# Fitting a helical minibinder to a SnoaL-like protein

How can a binder cover a surface where nonpolar side chains lie among charges and exposed backbone? Burying hydrocarbon is generally favorable, but a polar group that loses its water needs a new partner. This site on a SnoaL-like domain-containing protein poses that problem to a 90-residue minibinder. All structures and outcomes here are computed predictions, not measurements.

Target sequence: MTMPAMPAAVMKFFAASQSADADAWADAFAVDGVFHDPIGEPPIVGRPAIREFIASVLPNFRLFLGLTPREAHTVGNSVAVCWSGAAVTTTGTPVNWSGINVYDLDDDGLIHEARAYFNRAIFQAQLDR

Starting binder: MTLREKLRKRKEELEKVMAEFAEMSEEHLDEYAELFFKGRKRALEYVKEVLKDEDADEETLEFLLDVVDDWIEVFQNFFELAEEIEEEEE

Co-folded model of the target and the binder:
């Protein structure tokens, strides 16, 4: 499986998720960046809030393996990525999910807005197995 | 070959490619490479735990085998790109 080509901040988003590194993950965003995770939930606004959100989610897993980009397309400062996620719950249960993220980058190449598309109910059902 | 035996072999291959990556990047390890390395080290420790657990089920073994296979490919693609860059600079 070949890693798709992506702008640096988007690469950092995925690499930080795979390291379960909330600080590095949030640093992929602009200071005033916005994260919809997923679309349909209240957005998380600003790098400090994004870091806090990520830091609150990661401890719920025995092993958070992160998101793996499978396909990516870049048009100007807009990047669309198909990804799959993998994790192990605190009880040892494997979790797989997938989705699509669309990123808008600012002039400094940082993520100004990230919109995640995945079914939260389906994801939660895997966590509850 | 059993799923457990396959996972053990692929874990050993991942350890090998990670060691090669660490040697190549010793002086020039950038932030993204450090993040990739960190994530894989965390996963390798979990795979070692699972391989010691005789009660680990086939779903867990298949899951980890897929994860390890994906990660070996990522490092191999990274090595191939590095070789192409060196050849172009000559």
């Amino acid at each position: 499986m070949t890693m798709p080509a992506m702008p640096a901040a988007v690469m950092k988003f995925f690499a930080a998720s795979q390291s379960a590194d909330a600080d590095a993950w949030a640093d992929a965003f602009a200071v005033d960046g916005v994260f919809h995770d997923p679309i349909g939930e209240p957005p998380i606004v600003g790098r400090p809030a994004i870091r806090e959100f990520i830091a609150s989610v990661l401890p719920n897993f025995r092993l958070f393996l992160g998101l793996t980009p499978r396909e990516a397309h870049t048009v100007g400062n807009s990047v669309a990525v198909c990804w799959s996620g993998a994790a192990v719950t605190t009880t040892g249960t494997p979790v797989n999910w997938s989705g699509i993220n669309v990123y808008d980058l600012d002039d400094d190449g940082l993520i100004h807005e990230a919109r995640a598309y995945f079914n939260r109910a389906i994801f939660q059902a895997q966590l509850d197995r | 070959m059993t799923l457990r035996e396959k996972l053990r072999k692929r874990k050993e291959e991942l350890e090998k490619v990670m060691a090669e990556f660490a040697e190549m990047s010793e002086e020039h390890l950038d932030e993204y490479a450090e993040l990739f390395f960190k994530g894989r080290k965390r996963a390798l420790e979990y795979v070692k735990e699972v391989l010691k657990d005789e009660d680990a089920d086939e779903e867990t073994l298949e899951f980890l085998l897929d994860v390890v296979d994906d990660w070996i490919e990522v490092f191999q693609n990274f090595f191939e790109l590095a070789e192409e860059i060196e050849e172009e600079e000559e």

The binder's second helix lays L35 against target A15, A16 and A24, and Y46 against target L63 and V88. Its third helix sets F63 among target L65, A86, V88, P94 and N96. Each mutant is made from the working design, the best so far, and compared with it.

## Around target Q18 and the neighboring strands

After W71R and L81I in the third helix, does the binder hold the target more or less avidly? More avidly, the prediction says. W71 rests against target L65, whereas R71 hydrogen-bonds to that residue's backbone and lies along target Q18. Unlike L81, I81 grazes target M3, P4 and M11, while binder R42, Y46 and N77 give up contacts. Arginine may suit the exposed backbone better than tryptophan, though neither edit is tested alone. Both enter the working design.

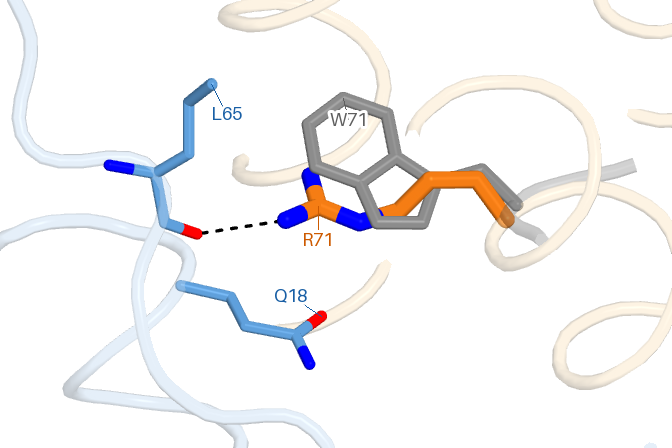
W71R, with the old side chain in gray, the new one in orange, and target Q18 and L65 in blue. Here and below, any dashes link polar atoms that lie close in one sampled model; the discussion ignores those that don't recur across predictions.

Is there any binding benefit from R10K, E31D and N77S? Yes, a predicted benefit. Position 10, in the first helix, has no steady target contact either way. D31 only brushes target K12, where E31 forms a salt bridge, and S77 skims target T2 and M3, where N77 sits against T2. These lighter contacts do not explain the gain. All three edits carry forward.

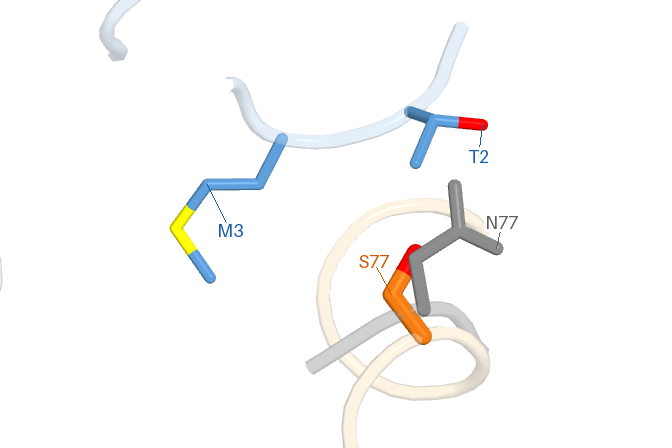
N77S beside target T2 and M3.

Compared with the working design, does the R40Y and F63Y mutant bind better? No, predicted binding declines sharply. Y40 loses the arginine's hydrogen bond to target Q18. Y63 gains hydrogen bonds to the backbone of target A87 and V95 but leaves V88. Accommodating the hydroxyl may pull the ring out of a good nonpolar fit, although either edit could be responsible.

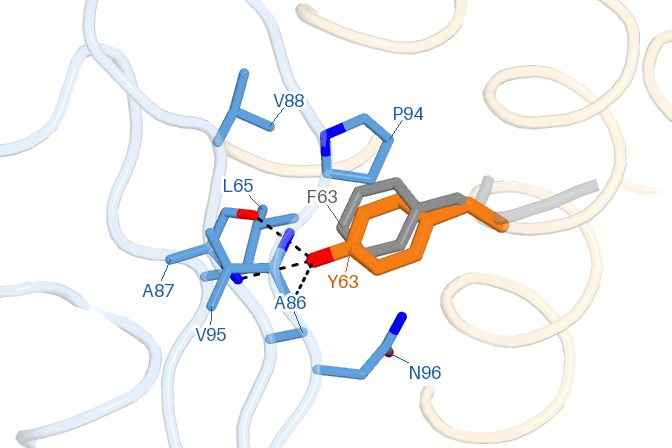
F63Y among target L65, A86, A87, V88, P94, V95 and N96.

Do F36Y and D70T make binding more or less avid? Less avid, by prediction. On the second helix, F36 contacts target M3, F14, A15 and Q18, while Y36 keeps only M3 and A15. On the third, T70 meets target M1, giving up the aspartate's contact with target T68 and salt bridge to target R70. Both the more polar ring and the missing charge are plausible costs.

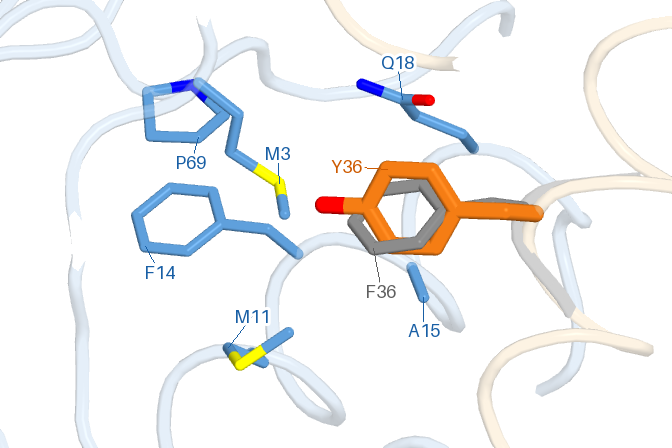
F36Y with target M3, M11, F14, A15, Q18 and P69.

Does binding gain anything from E49L and R71L? No, the pair is a predicted liability. Binder E49, on the second helix, forms a salt bridge with target R62, whereas L49 finds no lasting partner. L71 only grazes target Q18, and its side chain cannot hydrogen-bond to the backbone of target L65. The mutant seems to surrender polar interactions with little nonpolar burial in return.

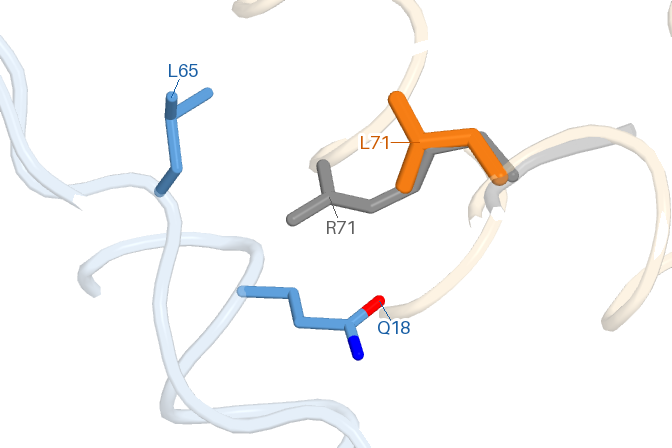
R71L beside target Q18 and L65.

## The target's helical face and the patch around its V88

Does the L35K, Y46H and E73L mutant improve on the working design? No, modelled binding declines. Binder L35 spans target K12, A15, A16, D21 and A24; lysine gains a salt bridge to D21 but leaves K12 and A16. The smaller H46 keeps target L63 and loses V88, and binder E49 parts from target R62. L73 touches target M1 and T2 without the glutamate's hydrogen bond to the M1 backbone. The new charge pair apparently cannot offset these losses.

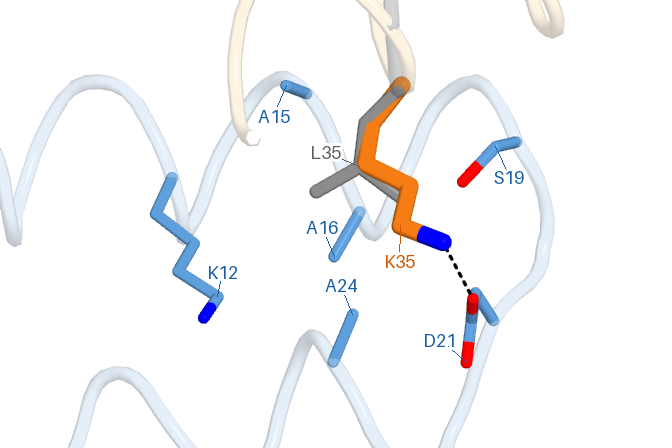
L35K with target K12, A15, A16, S19, D21 and A24.

After G39Y, R42N and F63V, is the target held more or less tightly? Far less tightly, as computed. The mutant cannot be placed reliably on the target, so its contacts are unknown. In the working design, G39 lies close to target Q18 and S19, R42 hydrogen-bonds to the backbone of target Q18 and F64, and F63 covers the patch around target V88. Tyrosine might crowd the interface, while asparagine and valine might fall short of their partners.

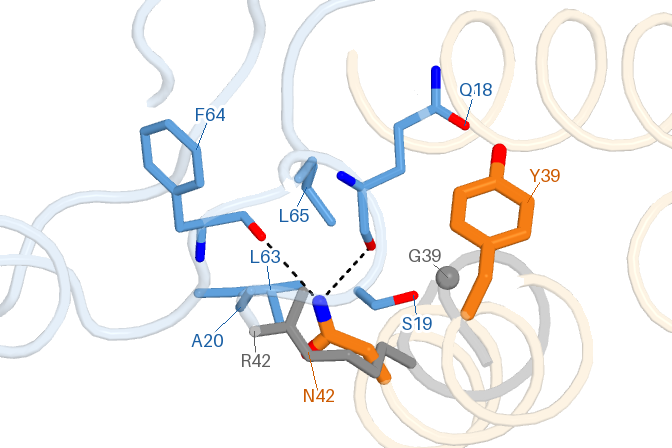
R42N and G39Y near target Q18, S19, A20, L63, F64 and L65.

Is there a benefit from L35F, Y46N and E49L? None; together they are a large predicted liability. Again no trustworthy bound arrangement emerges. The edits alter three second-helix side chains at once: L35 over the target's alanines, Y46 against target L63 and V88, and E49 paired with target R62. Leucine cannot keep that salt bridge and asparagine offers little nonpolar surface, but the blame cannot be divided.

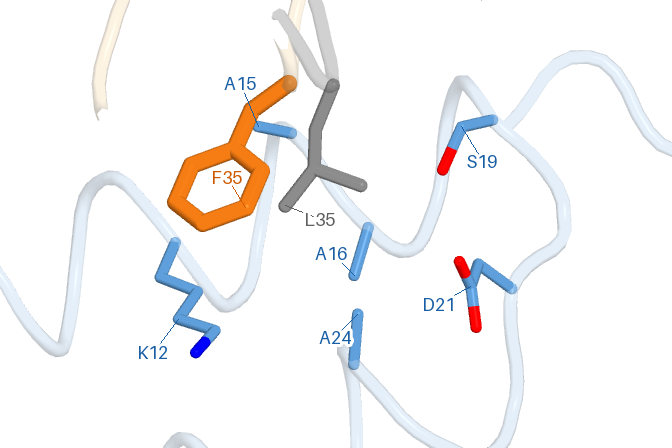
L35F, overlaid on the earlier design's pose, with target K12, A15, A16, S19, D21 and A24.

Set against the working design, does the L35V, D70N and E73L mutant bind better? No, it is expected to bind less well. V35 keeps target A15, A16 and A24 and makes a backbone hydrogen bond to S19, but loses K12 and D21. N70 stays against target T68 without the salt bridge to target R70, and L73 again lacks the bond to target M1. Binder Y32 and F36 also lose contacts. Shorter reach and lost polar pairing may both contribute.

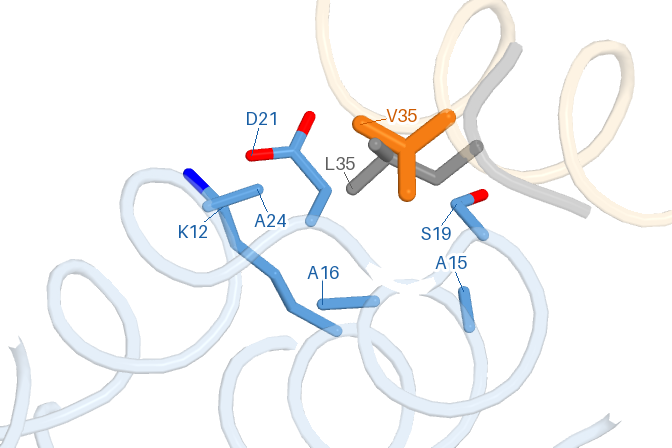
L35V with target K12, A15, A16, S19, D21 and A24.

Do F63M and R71Y strengthen or weaken binding? They weaken predicted binding greatly. Like arginine, Y71 contacts target Q18 and hydrogen-bonds to the backbone of target L65. M63 retains target L65, A86 and P94 but loses V88 and N96. Suspicion therefore falls on position 63, where a flexible chain replaces a broad, flat ring, though this mutant does not isolate that edit.

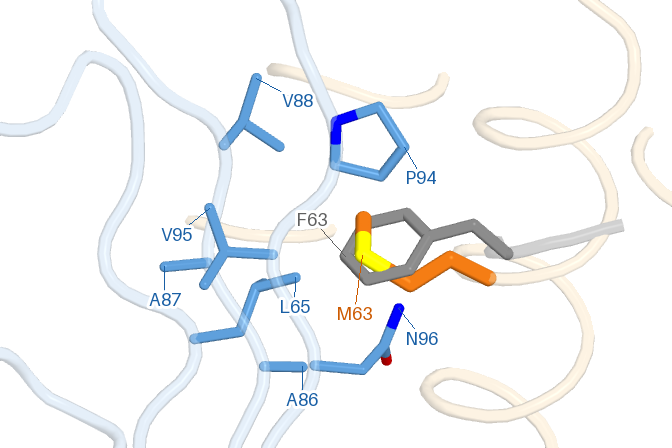
F63M among target L65, A86, A87, V88, P94, V95 and N96.

Do L35Y and R40D bring any benefit? No benefit and no harm are predicted. Of the leucine's target partners, Y35 keeps only A15 and A24. D40 brushes target Q18 without the arginine's hydrogen bond, and binder K38 leaves target S19. The contacts do not explain why these losses are tolerated, and the two edits could have opposing effects. Neither is kept.

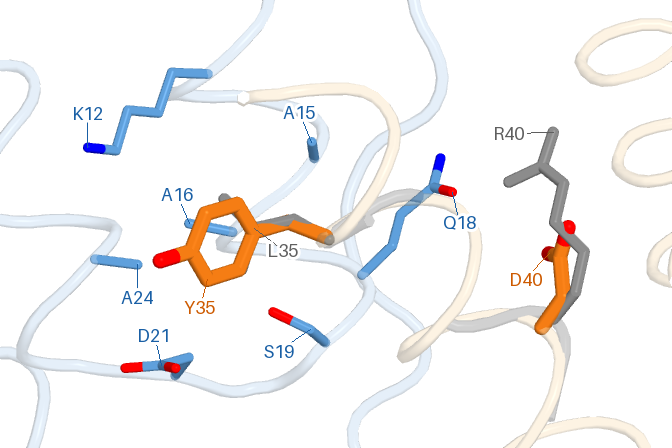
L35Y and R40D with target K12, A15, A16, Q18, S19, D21 and A24.

## Along the binder's second and third helices

Does F78L alone improve on the working design? No, computed binding is on a par. On the third helix, F78 lies against target M3 and M11, while the smaller leucine reaches only M3. The ring's contact with M11 therefore seems to be worth little. The working design keeps F78.

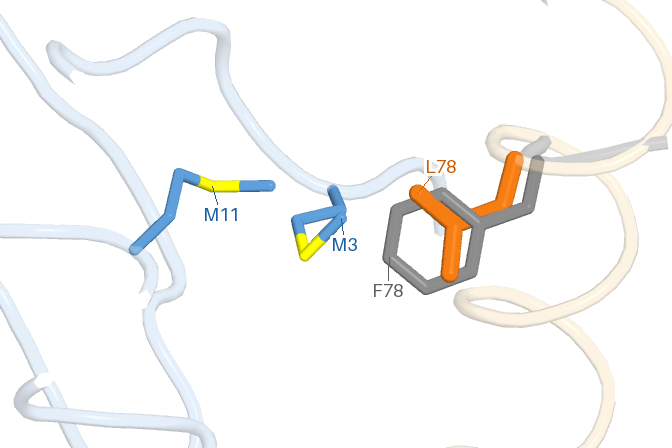
F78L beside target M3 and M11.

After R40A, does the binder hold on more or less avidly? More avidly, according to the prediction. Alanine gives up the hydrogen bond to target Q18 and makes no steady contact of its own, and binder E73 loses its bond to the backbone of target M1. The gain belongs to this single edit, yet the contacts do not account for it. Perhaps confining a long, charged side chain here costs more than its hydrogen bond repays. R40A joins the working design.

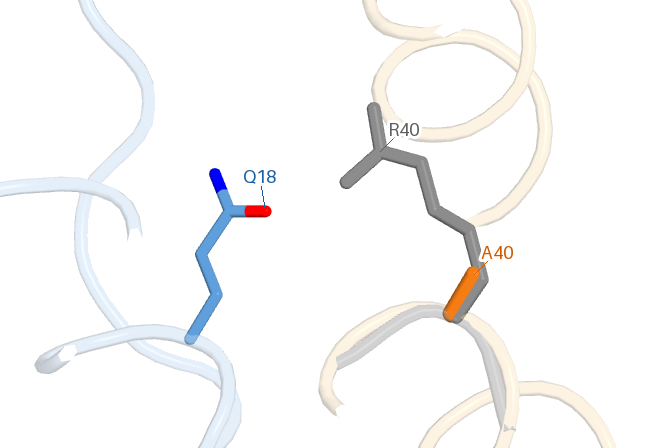
R40A beside target Q18.

Is anything gained from E45D, F78L and A82L? Nothing is gained or lost in predicted binding. Binder positions 45 and 82 have no lasting target contact before or after. In the current working design F78 has none either, and L78 only skims target M11. That fits the unchanged outcome, and the edits are set aside.

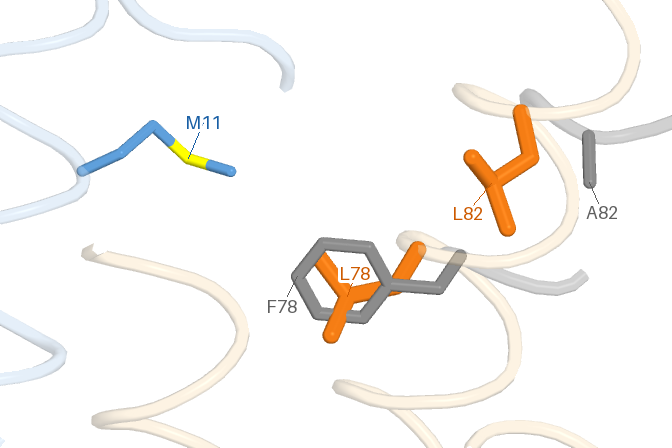
F78L and A82L with target M11.

Does the F37L, L65I and A82L mutant bind better than the working design? No, modelled binding is about equal. Each edit exchanges one nonpolar binder side chain for another, at position 37 in the second helix and positions 65 and 82 in the third. None engages the target steadily in either form, and none carries forward.

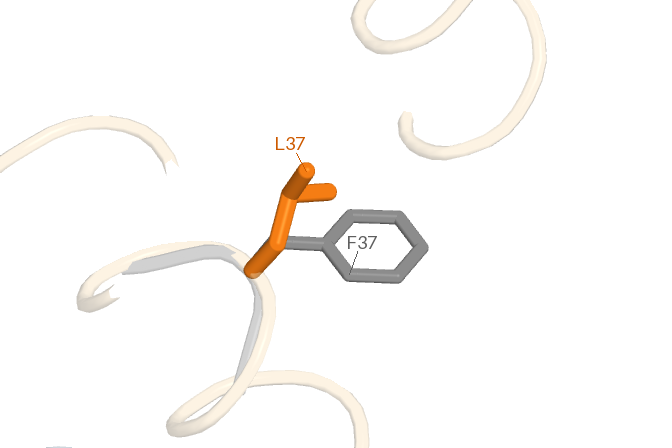
F37L, with no target residue near enough to draw.

With R42N and E80Q, is binding more or less avid? Apparently neither; the prediction is essentially unchanged. Binder R42 hydrogen-bonds to the backbone of target Q18 and F64, while N42 bonds to the backbone of target S19, which may compensate. Q80 touches target T2 more lightly than E80 does. Neither edit is kept, but the tolerance of R42N here points toward G39Y or F63V as the source of the earlier steep loss.

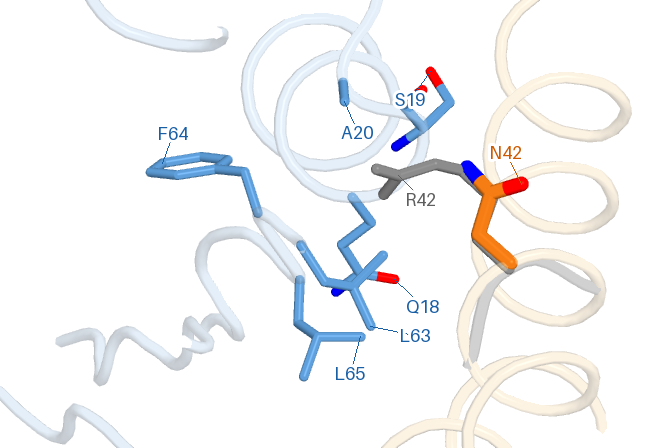
R42N near target Q18, S19, A20, L63, F64 and L65.

Does F78L alone offer a benefit now that the binder carries A40? Neither benefit nor harm is predicted. Phenylalanine and leucine both lack a steady target contact in this setting, consistent with position 78 contributing little. F78 stays.

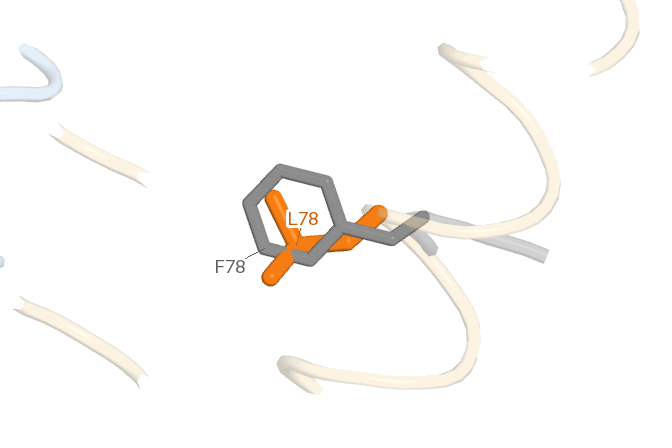
F78L, with no target residue close enough to show.

## The whole interface

The best design overall carries R10K, E31D, R40A, W71R, N77S and L81I. It is predicted to bind far better than the starting binder, with a confidently modelled interface. In this complex, binder D31 does form a salt bridge with target K12, and S77 hydrogen-bonds to the backbone of target M3.

Final binder: MTLREKLRKKKEELEKVMAEFAEMSEEHLDDYAELFFKGAKRALEYVKEVLKDEDADEETLEFLLDVVDDRIEVFQSFFEIAEEIEEEEE

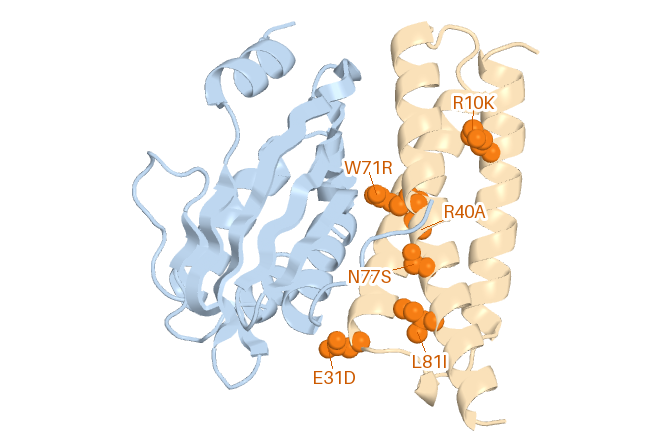
The final complex, with the target in pale blue, the binder in pale orange, and side chains that differ from the start as orange spheres.

What does this target want from a binder? The predictions favor phenylalanine at binder position 63, against target L65, A86, V88 and P94. Every mutant that replaces it fares far worse, though each carries other edits too. They also favor keeping L35 over the target's alanines, F36 by target F14, and Y46 against target L63 and V88, although Y35 is tolerated alongside D40.

Around these contacts, the predictions favor matched polar groups: arginine at binder position 71, reaching target Q18 and the L65 backbone, and acids at 49 and 70, facing target R62 and R70. This evidence also comes from combined edits. Binder E59 pairs with target R129, but its worth is untested.

The one gain traced to a single edit favors alanine over arginine at binder position 40, while the edits tried at 37, 45, 65, 78 and 82 change little. The predictions argue against shrinking or hydroxylating the ring at 63, neutralizing the acids at 49 and 70, and trading nonpolar fit for an extra hydrogen bond or salt bridge.